The target was a SufE family protein from Balneatrix alpica.

Target sequence: MTAITQADALMQLRQHPWLEQSRATLLQPLMQANGWEGRYRELMRLGKELPALPATLLAQAEPIQGCESAVNWVYGLAEDQRFYCWLDGDARIIKGLLAILLLQVNGQPLAQLQTWDGAEDFAALQLERHLSPSRGNGLRLIRQRIQAAISELSQPS

Starting nanobody (VHH), numbered sequentially along the chain: QVQLVESGGGLVQAGGSLRLSCAASGFTSDELIVWWYRQAPGKEREWVAAIHPLTGNIWYADSVKGRFTISRDNAKNTVYLQMNSLKPEDTAVYYCNVDDLDSSDPDADYWGQGTQVTVSA

A model of the two together, with the target as the first chain:
């Protein structure tokens, strides 16, 4: 599946509840947590609060290949030249990782995402140490798929 | 059917040692972080140590570093907390917690009943 281009579906992406909230406010408990235990608990709580992919978009959702748990998403470029997406997954740890990635890219100008690789917050928070190799690989595949979508939307037709 | 059973608590003099056990059963995933927490009377629960059974990564709270050692026996599905150089301020109920990272249940966070550790002066 490719990017959503239909006006109705793009409107649904722009209704993501976290677009109405400050990224800084949503991430503050994670960024301010004391030690790795606090960061881990806040990551799990953030993932629990990740808005689920609406049923009205599920038929259009793309699975991200290679992940051990289900990861699905929908994305598109709106007329304001901003990238919009809805990310969802089944596993608790994956939902936490998706939440961080979503907050980095959702609603951002596509031009500003050209150098996005998704690594920055994970290194700064030292979260990758908490991941098994299979979960670390899954995070890499998710980041690569989002980078590919950004590149795809940036290409002249 | 998920069950966590702590054991090994008791009364010990300051400077002494105890070894706590957390036996876990009923889990279908190996992406589990096993935690030890403690709660003293009138205080908030605080974490003590953690182990990731797959990666072998281990973490300690600053208050117990150098005195406590967490370890595992995967054949027995049991995690141990070796507590040395015990102090009266280590007196608490010690809880085992398992956080199932792979569950699709957002509340897959399991606690044992706790085991009492009392350290006399």
């Amino acid at each position: 599946m490719t990017a959503i281009t239909q006006a109705d579906a793009l409107m649904q992406l722009r209704q993501h509840p976290w677009l109405e909230q400050s990224r800084a406010t949503l991430l503050q408990p994670l960024m301010q947590a004391n030690g790795w235990e606090g960061r881990y608990r806040e990551l799990m709580r953030l993932g629990k609060e990740l808005p689920a992919l609406p049923a009205t978009l599920l038929a259009q959702a793309e699975p991200i290949q290679g992940c051990e748990s289900a990861v699905n998403w929908v994305y598109g470029l709106a007329e304001d030249q901003r990238f919009y997406c809805w990310l969802d997954g089944d596993a608790r740890i994956i939902k936490g990782l998706l939440a961080i990635l979503l907050l980095q890219v959702n609603g951002q100008p596509l031009a500003q995402l050209q150098t996005w690789d998704g690594a920055e917050d994970f290194a700064a928070l030292q979260l990758e140490r908490h991941l098994s190799p299979s979960r670390g690989n899954g995070l890499r595949l998710i980041r690569q798929r989002i980078q590919a979508a950004i590149s795809e939307l940036s290409q002249p037709s | 059917q998920v069950q966590l059973v702590e054991s090994g608590g008791g009364l010990v003099q300051a400077g002494g040692s105890l070894r706590l056990s957390c036996a876990a059963s009923g889990f279908t995933s190996d992406e589990l972080i096993v935690w030890w927490y403690r709660q003293a009377p009138g205080k908030e629960r605080e974490w003590v140590a953690a182990i990731h059974p797959l990666t072998g990564n281990i973490w300690y709270a600053d208050s117990v570093k150098g005195r406590f050692t967490i370890s595992r026996d995967n054949a027995k599905n049991t995690v141990y907390l070796q507590m040395n150089s015990l102090k009266p301020e280590d007196t608490a109920v010690y809880y085992c917690n398992v956080d199932d990272l792979d569950s699709s249940d957002p509340d897959a966070d399991y606690w044992g009943q706790g085991t009492q550790v009392t350290v006399s002066a």

All structures and effects on binding described here were predicted by computer, not measured in a laboratory.

## Mutant 1: H52Q, D102Y, A108E

Computed binding was essentially unchanged by H52Q in CDR2 with D102Y and A108E in CDR3. Q52 hydrogen-bonded to the backbone of target H130, which histidine had only grazed. Y102 replaced a salt bridge to target R135 with packing, while binder E31 picked up a bridge to that arginine. Position 108 kept its backbone hydrogen bond to target R92, but binder L101 and P106 lost theirs. Gains and losses may have cancelled, and the starting design remained the incumbent.

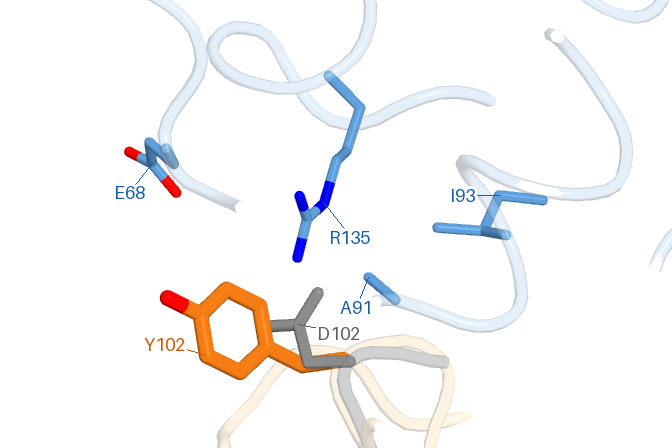
D102Y near target A91, I93 and R135, with the old side chain gray, the new one orange and target residues blue. These views use one predicted model apiece and draw its polar contacts as dashes; the description keeps to bonds found in a majority of the models.

## Mutant 2: I33A, W59M

I33A in CDR1 with W59M in CDR2 was predicted to be neutral and was not kept. Alanine gave up most of isoleucine's packing against target W36 and Y40, and M59 retained target W36 but not H130. Hydrogen bonds from binder E31 and N57 also disappeared. In possible compensation, E31 paired with target R135 and binder L54 settled against target S132.

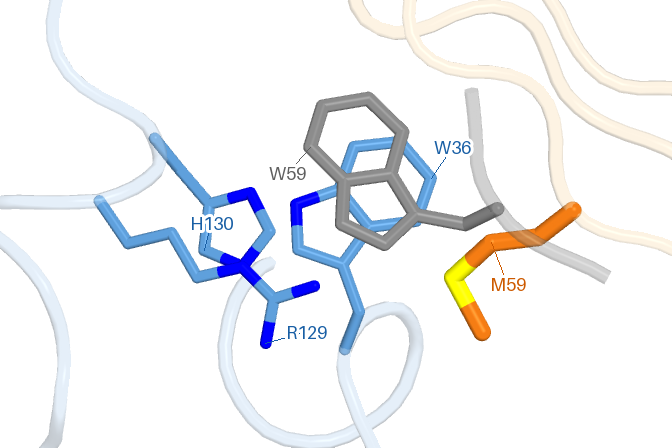
W59M beside target W36, R129 and H130.

## Mutant 3: D100M

D100M in CDR3 was expected to hurt binding greatly. D100 had bonded to target R92 through its backbone, and the mutant could not be placed reliably on the target. Methionine has the same backbone groups, so that contact does not explain the loss; aspartate may have helped shape the loop.

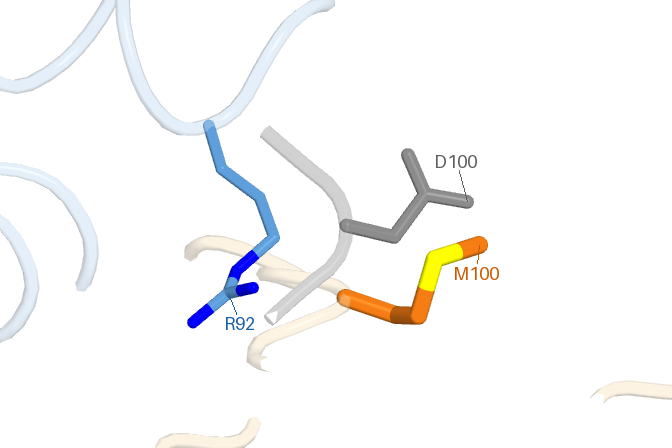
D100M, overlaid on the incumbent's pose, with target R92.

## Mutant 4: D99Y

The CDR3 mutant D99Y underperformed in silico. D99 had packed against and hydrogen-bonded to target Y40 and formed salt bridges with target R41 and R92. No dependable binding mode emerged with tyrosine, whose ring was perhaps too bulky for this polar site.

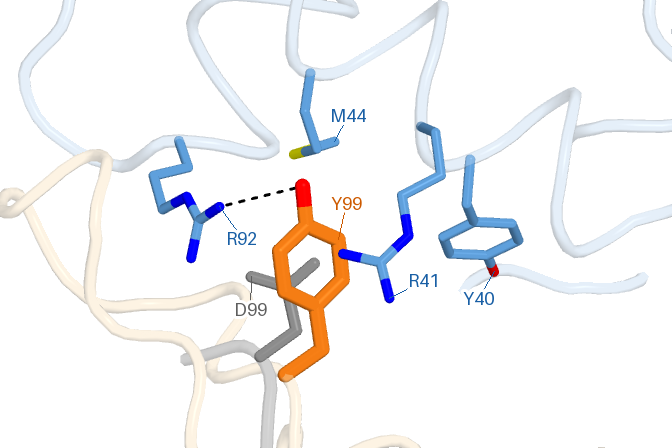
D99Y among target Y40, R41, M44 and R92.

## Mutant 5: I33V, D99P, S103T

Combining I33V in CDR1 with D99P and S103T in CDR3 gave what was expected to be a weaker binder. Its placement was uncertain, leaving in doubt I33's packing against target W36 and Y40 and S103's backbone bond to target R92. Proline cannot supply the side-chain polar contacts of D99, making it a plausible but unisolated cause.

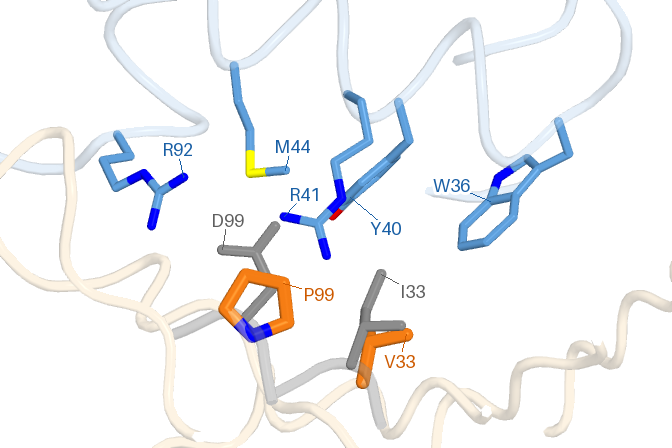
D99P and I33V with target W36, Y40, R41, M44 and R92.

## Mutant 6: D107W

With D107W in CDR3, computed binding went down sharply. The aspartate had formed a salt bridge with target K48. Tryptophan removed that charge and added bulk, and the model found no convincing complex.

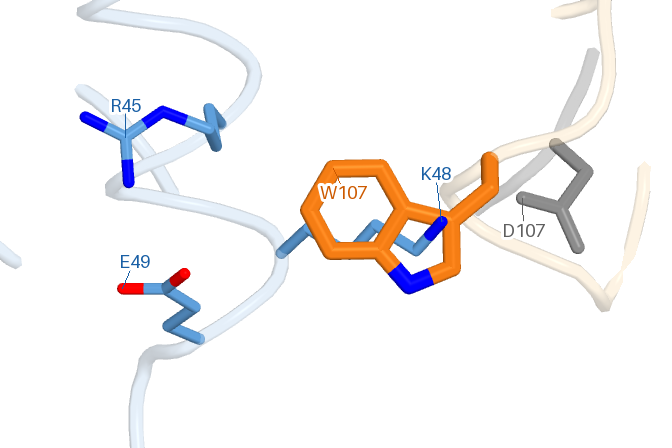
D107W, superimposed on the incumbent's pose, near target R45, K48 and E49.

## Mutant 7: D107L

D107L was predicted to be strongly deleterious, and again no trustworthy complex emerged. Leucine is much closer to aspartate in size than tryptophan is, which suggested that the lost charge opposite target K48 mattered more than bulk.

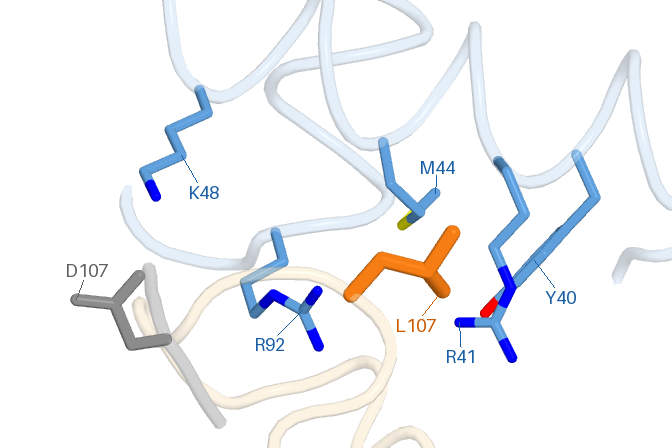
D107L, overlaid on the incumbent's pose, with target M44, K48 and R92.

## Mutant 8: S104G

S104G in CDR3 was expected to hurt binding. Serine had only brushed target D90, so direct contacts do not account for the mutant's uncertain placement. Glycine may have made the loop too flexible. The starting design was still the incumbent.

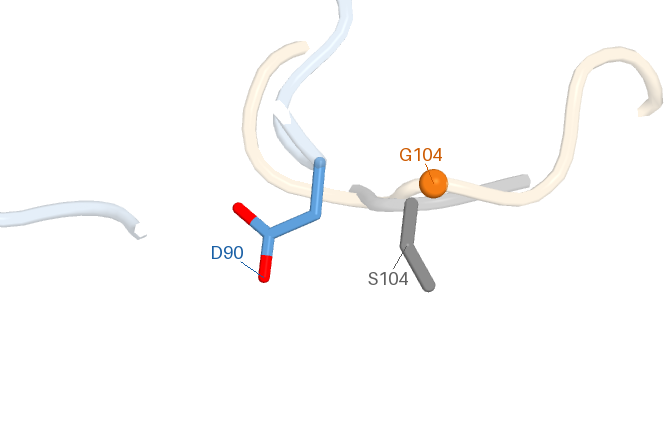
S104G next to target D90.

## Mutant 9: E31Y, W35L, D109N

E31Y and W35L in CDR1, with D109N in CDR3, outperformed the incumbent in silico by a wide margin. Position 31 had hydrogen-bonded to target S132; tyrosine bonded to that residue's backbone and lay against target R135. W35 had spanned target W36, E37, Y40 and R41, whereas L35 touched only W36. N109 gave up a salt bridge to target R41, and binder N57 and W59 lost contacts with target R129 and H130, respectively.

The smaller leucine may have let the binder sit better against this helical surface, although no mutation could be credited individually. All three were carried forward.

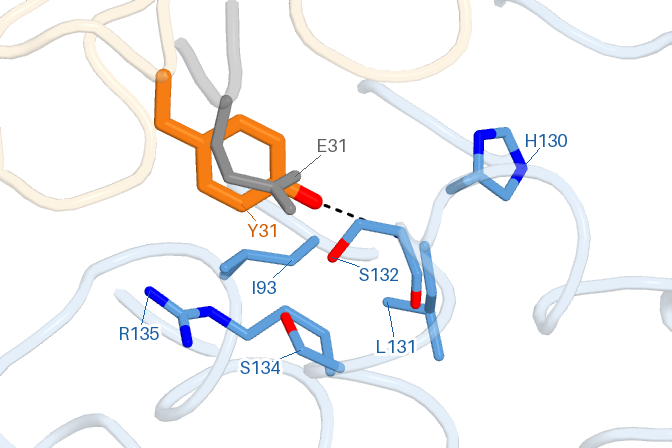
E31Y near target I93, S132 and R135.

## Mutant 10: L54F, N97M, N109D

Computed binding fell with L54F in CDR2 plus N97M and N109D in CDR3. F54 extended leucine's packing from target S132 to P133. However, M97 lost asparagine's hydrogen bond to target R41, and binder Y37 and D99 also lost their polar links to it. D109 did not recover its original salt bridge. These losses may have outweighed the added packing, and mutant 9 remained the incumbent.

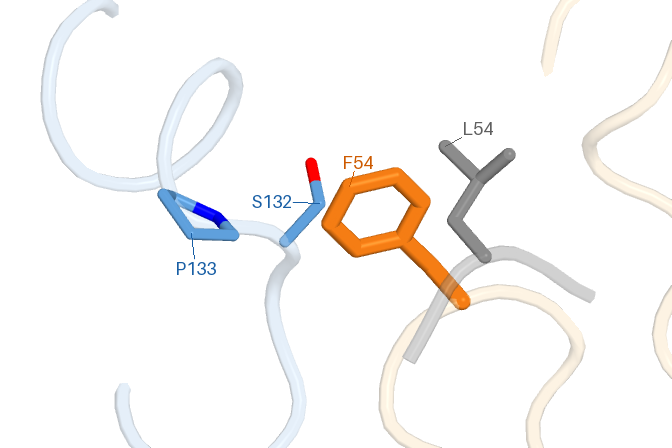
L54F beside target S132 and P133.

## Mutant 11: Y31E, L35W, H52N

The reversions Y31E and L35W, together with H52N in CDR2, were predicted to be deleterious and were not kept. E31 hydrogen-bonded to target S132 and replaced tyrosine's packing against R135 with a salt bridge. N52 lost histidine's contact with target S132. W35 lay against target E37, Y40 and R41 instead of W36, while binder W47 and A50 lost target W36 and binder Y37 stopped packing against target E37. Tryptophan may have pushed this face of the binder away, though the mutations were not separated.

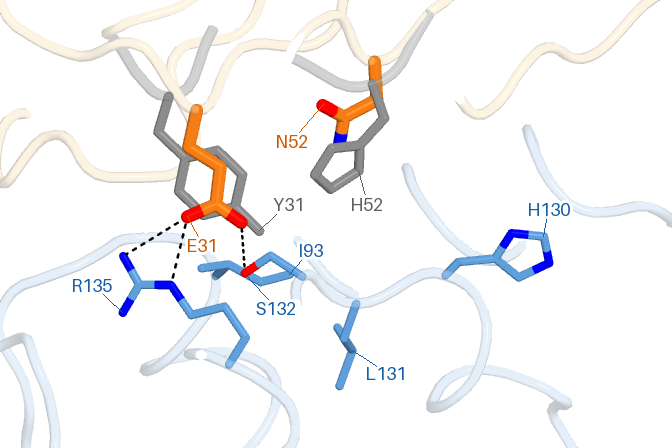
Y31E and H52N with target H130, S132 and R135.

## Mutant 12: W59R, D107A, N109T

W59R in CDR2, with D107A and N109T in CDR3, was expected to yield a far weaker binder. No reliable complex was obtained. W59 had rested against target W36 and R129, and arginine there risked charge repulsion, whereas N109 had made only marginal contact. D107A removed the acidic partner of target K48, echoing mutants 6 and 7, and might alone have sufficed.

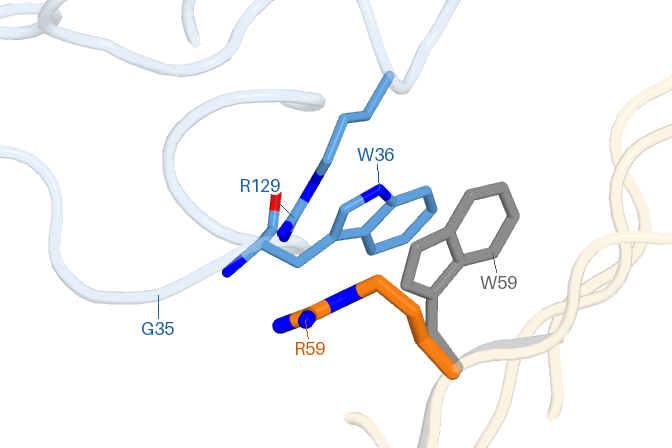
W59R, superimposed on the incumbent's pose, near target G35, W36 and R129.

## Mutant 13: P53V, D99S

P53V in CDR2 with D99S in CDR3 was predicted to be beneficial. Position 53 had no persistent target contact before or after. S99 gave up aspartate's salt bridges but hydrogen-bonded to target Y40 and R92. Binder Y31 gained packing against target I93, while binder N97 lost its bond to target R41 and L101 left target Y40.

Alongside the tyrosine and proline results, this suggested that position 99 needed a small polar side chain more than a charge, although P53V may have contributed through loop shape. Both mutations entered the incumbent.

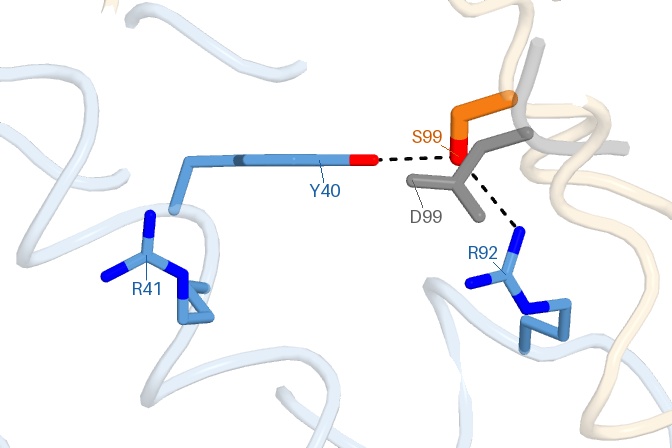
D99S among target Y40, R41 and R92.

## Mutant 14: Y31K, P106S, A108P

Y31K in CDR1, with P106S and A108P in CDR3, underperformed badly in silico. The mutant had no well-defined position on the target. Y31 had contacted target I93, S132 and R135, and lysine could be repelled by that arginine. P106 had leaned against target K48, and both P106 and A108 had made backbone bonds to target R92. Moving the proline may have distorted this stretch, but the causes were not distinguished.

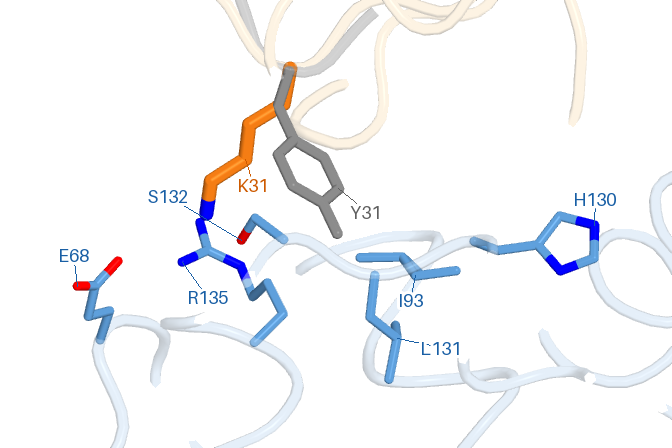
Y31K, overlaid on the incumbent's pose, near target I93, S132 and R135.

## Mutant 15: Y31E

Computed binding went up when Y31E was applied alone to mutant 13, and the mutation was kept. Glutamate lost tyrosine's contact with target I93 but still hydrogen-bonded to S132 and lay against R135. Its negative charge may have suited the nearby arginine, although no salt bridge was seen. In hindsight, the gain in mutant 9 and the loss in mutant 11 probably came from their other mutations, though the backgrounds differed.

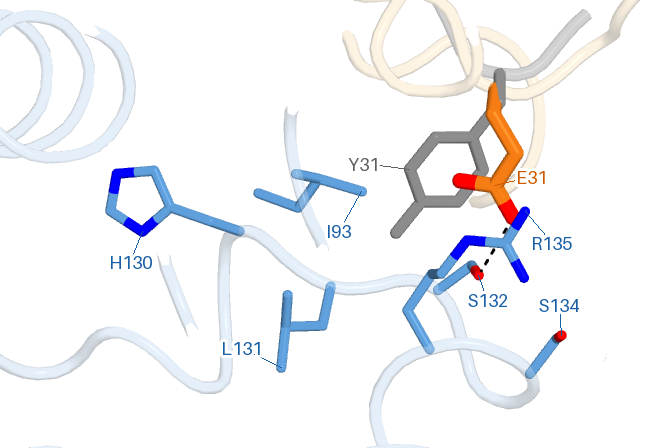
Y31E beside target I93, S132 and R135.

## Final design

Mutant 15 was the best overall. It carried W35L, P53V, D99S and D109N, had a confidently modelled interface, and was expected to be a much stronger binder than the starting design.

Final sequence: QVQLVESGGGLVQAGGSLRLSCAASGFTSDELIVLWYRQAPGKEREWVAAIHVLTGNIWYADSVKGRFTISRDNAKNTVYLQMNSLKPEDTAVYYCNVSDLDSSDPDANYWGQGTQVTVSA

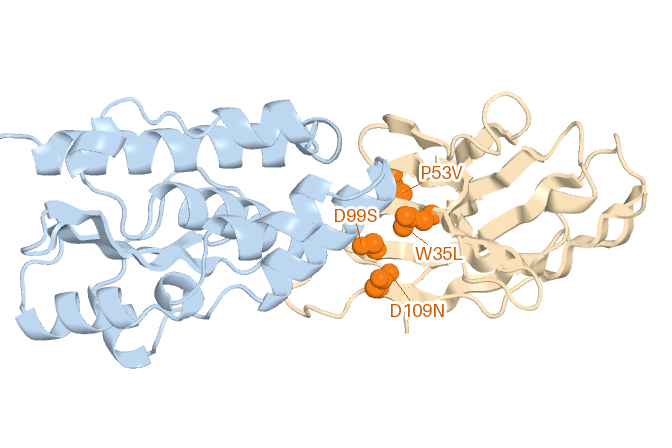
The final complex, with the target pale blue, the binder pale orange and side chains that differ from the start as orange spheres.

## What the predictions favored

The predictions favored a CDR3 that held target R92 through the backbone of binder residues 100, 101, 103, 106 and 108, with hydrophobic L101 against target M44 and I93. Aspartate at 107, opposite target K48, was the clearest side-chain preference. Position 99 suited a small polar residue able to bond to target Y40 and R92. Near target S132 and R135, binder E31 was preferred to tyrosine, and D102 supplied a salt bridge that appeared replaceable.

Target W36 was surrounded by hydrophobic binder residues I33, L35, W47, A50 and W59, with binder Y37 bonding to neighboring target E37. Leucine appeared preferable to tryptophan at 35, though it was never tested alone, and 33 and 59 tolerated smaller side chains.

The predictions argued against removing the charge at 107, placing bulk at 99, or introducing D100M or S104G, which probably disturbed CDR3. More tentatively, they disfavored proline at 99 or 108 and positive charges at 31 or 59, facing the target's arginines.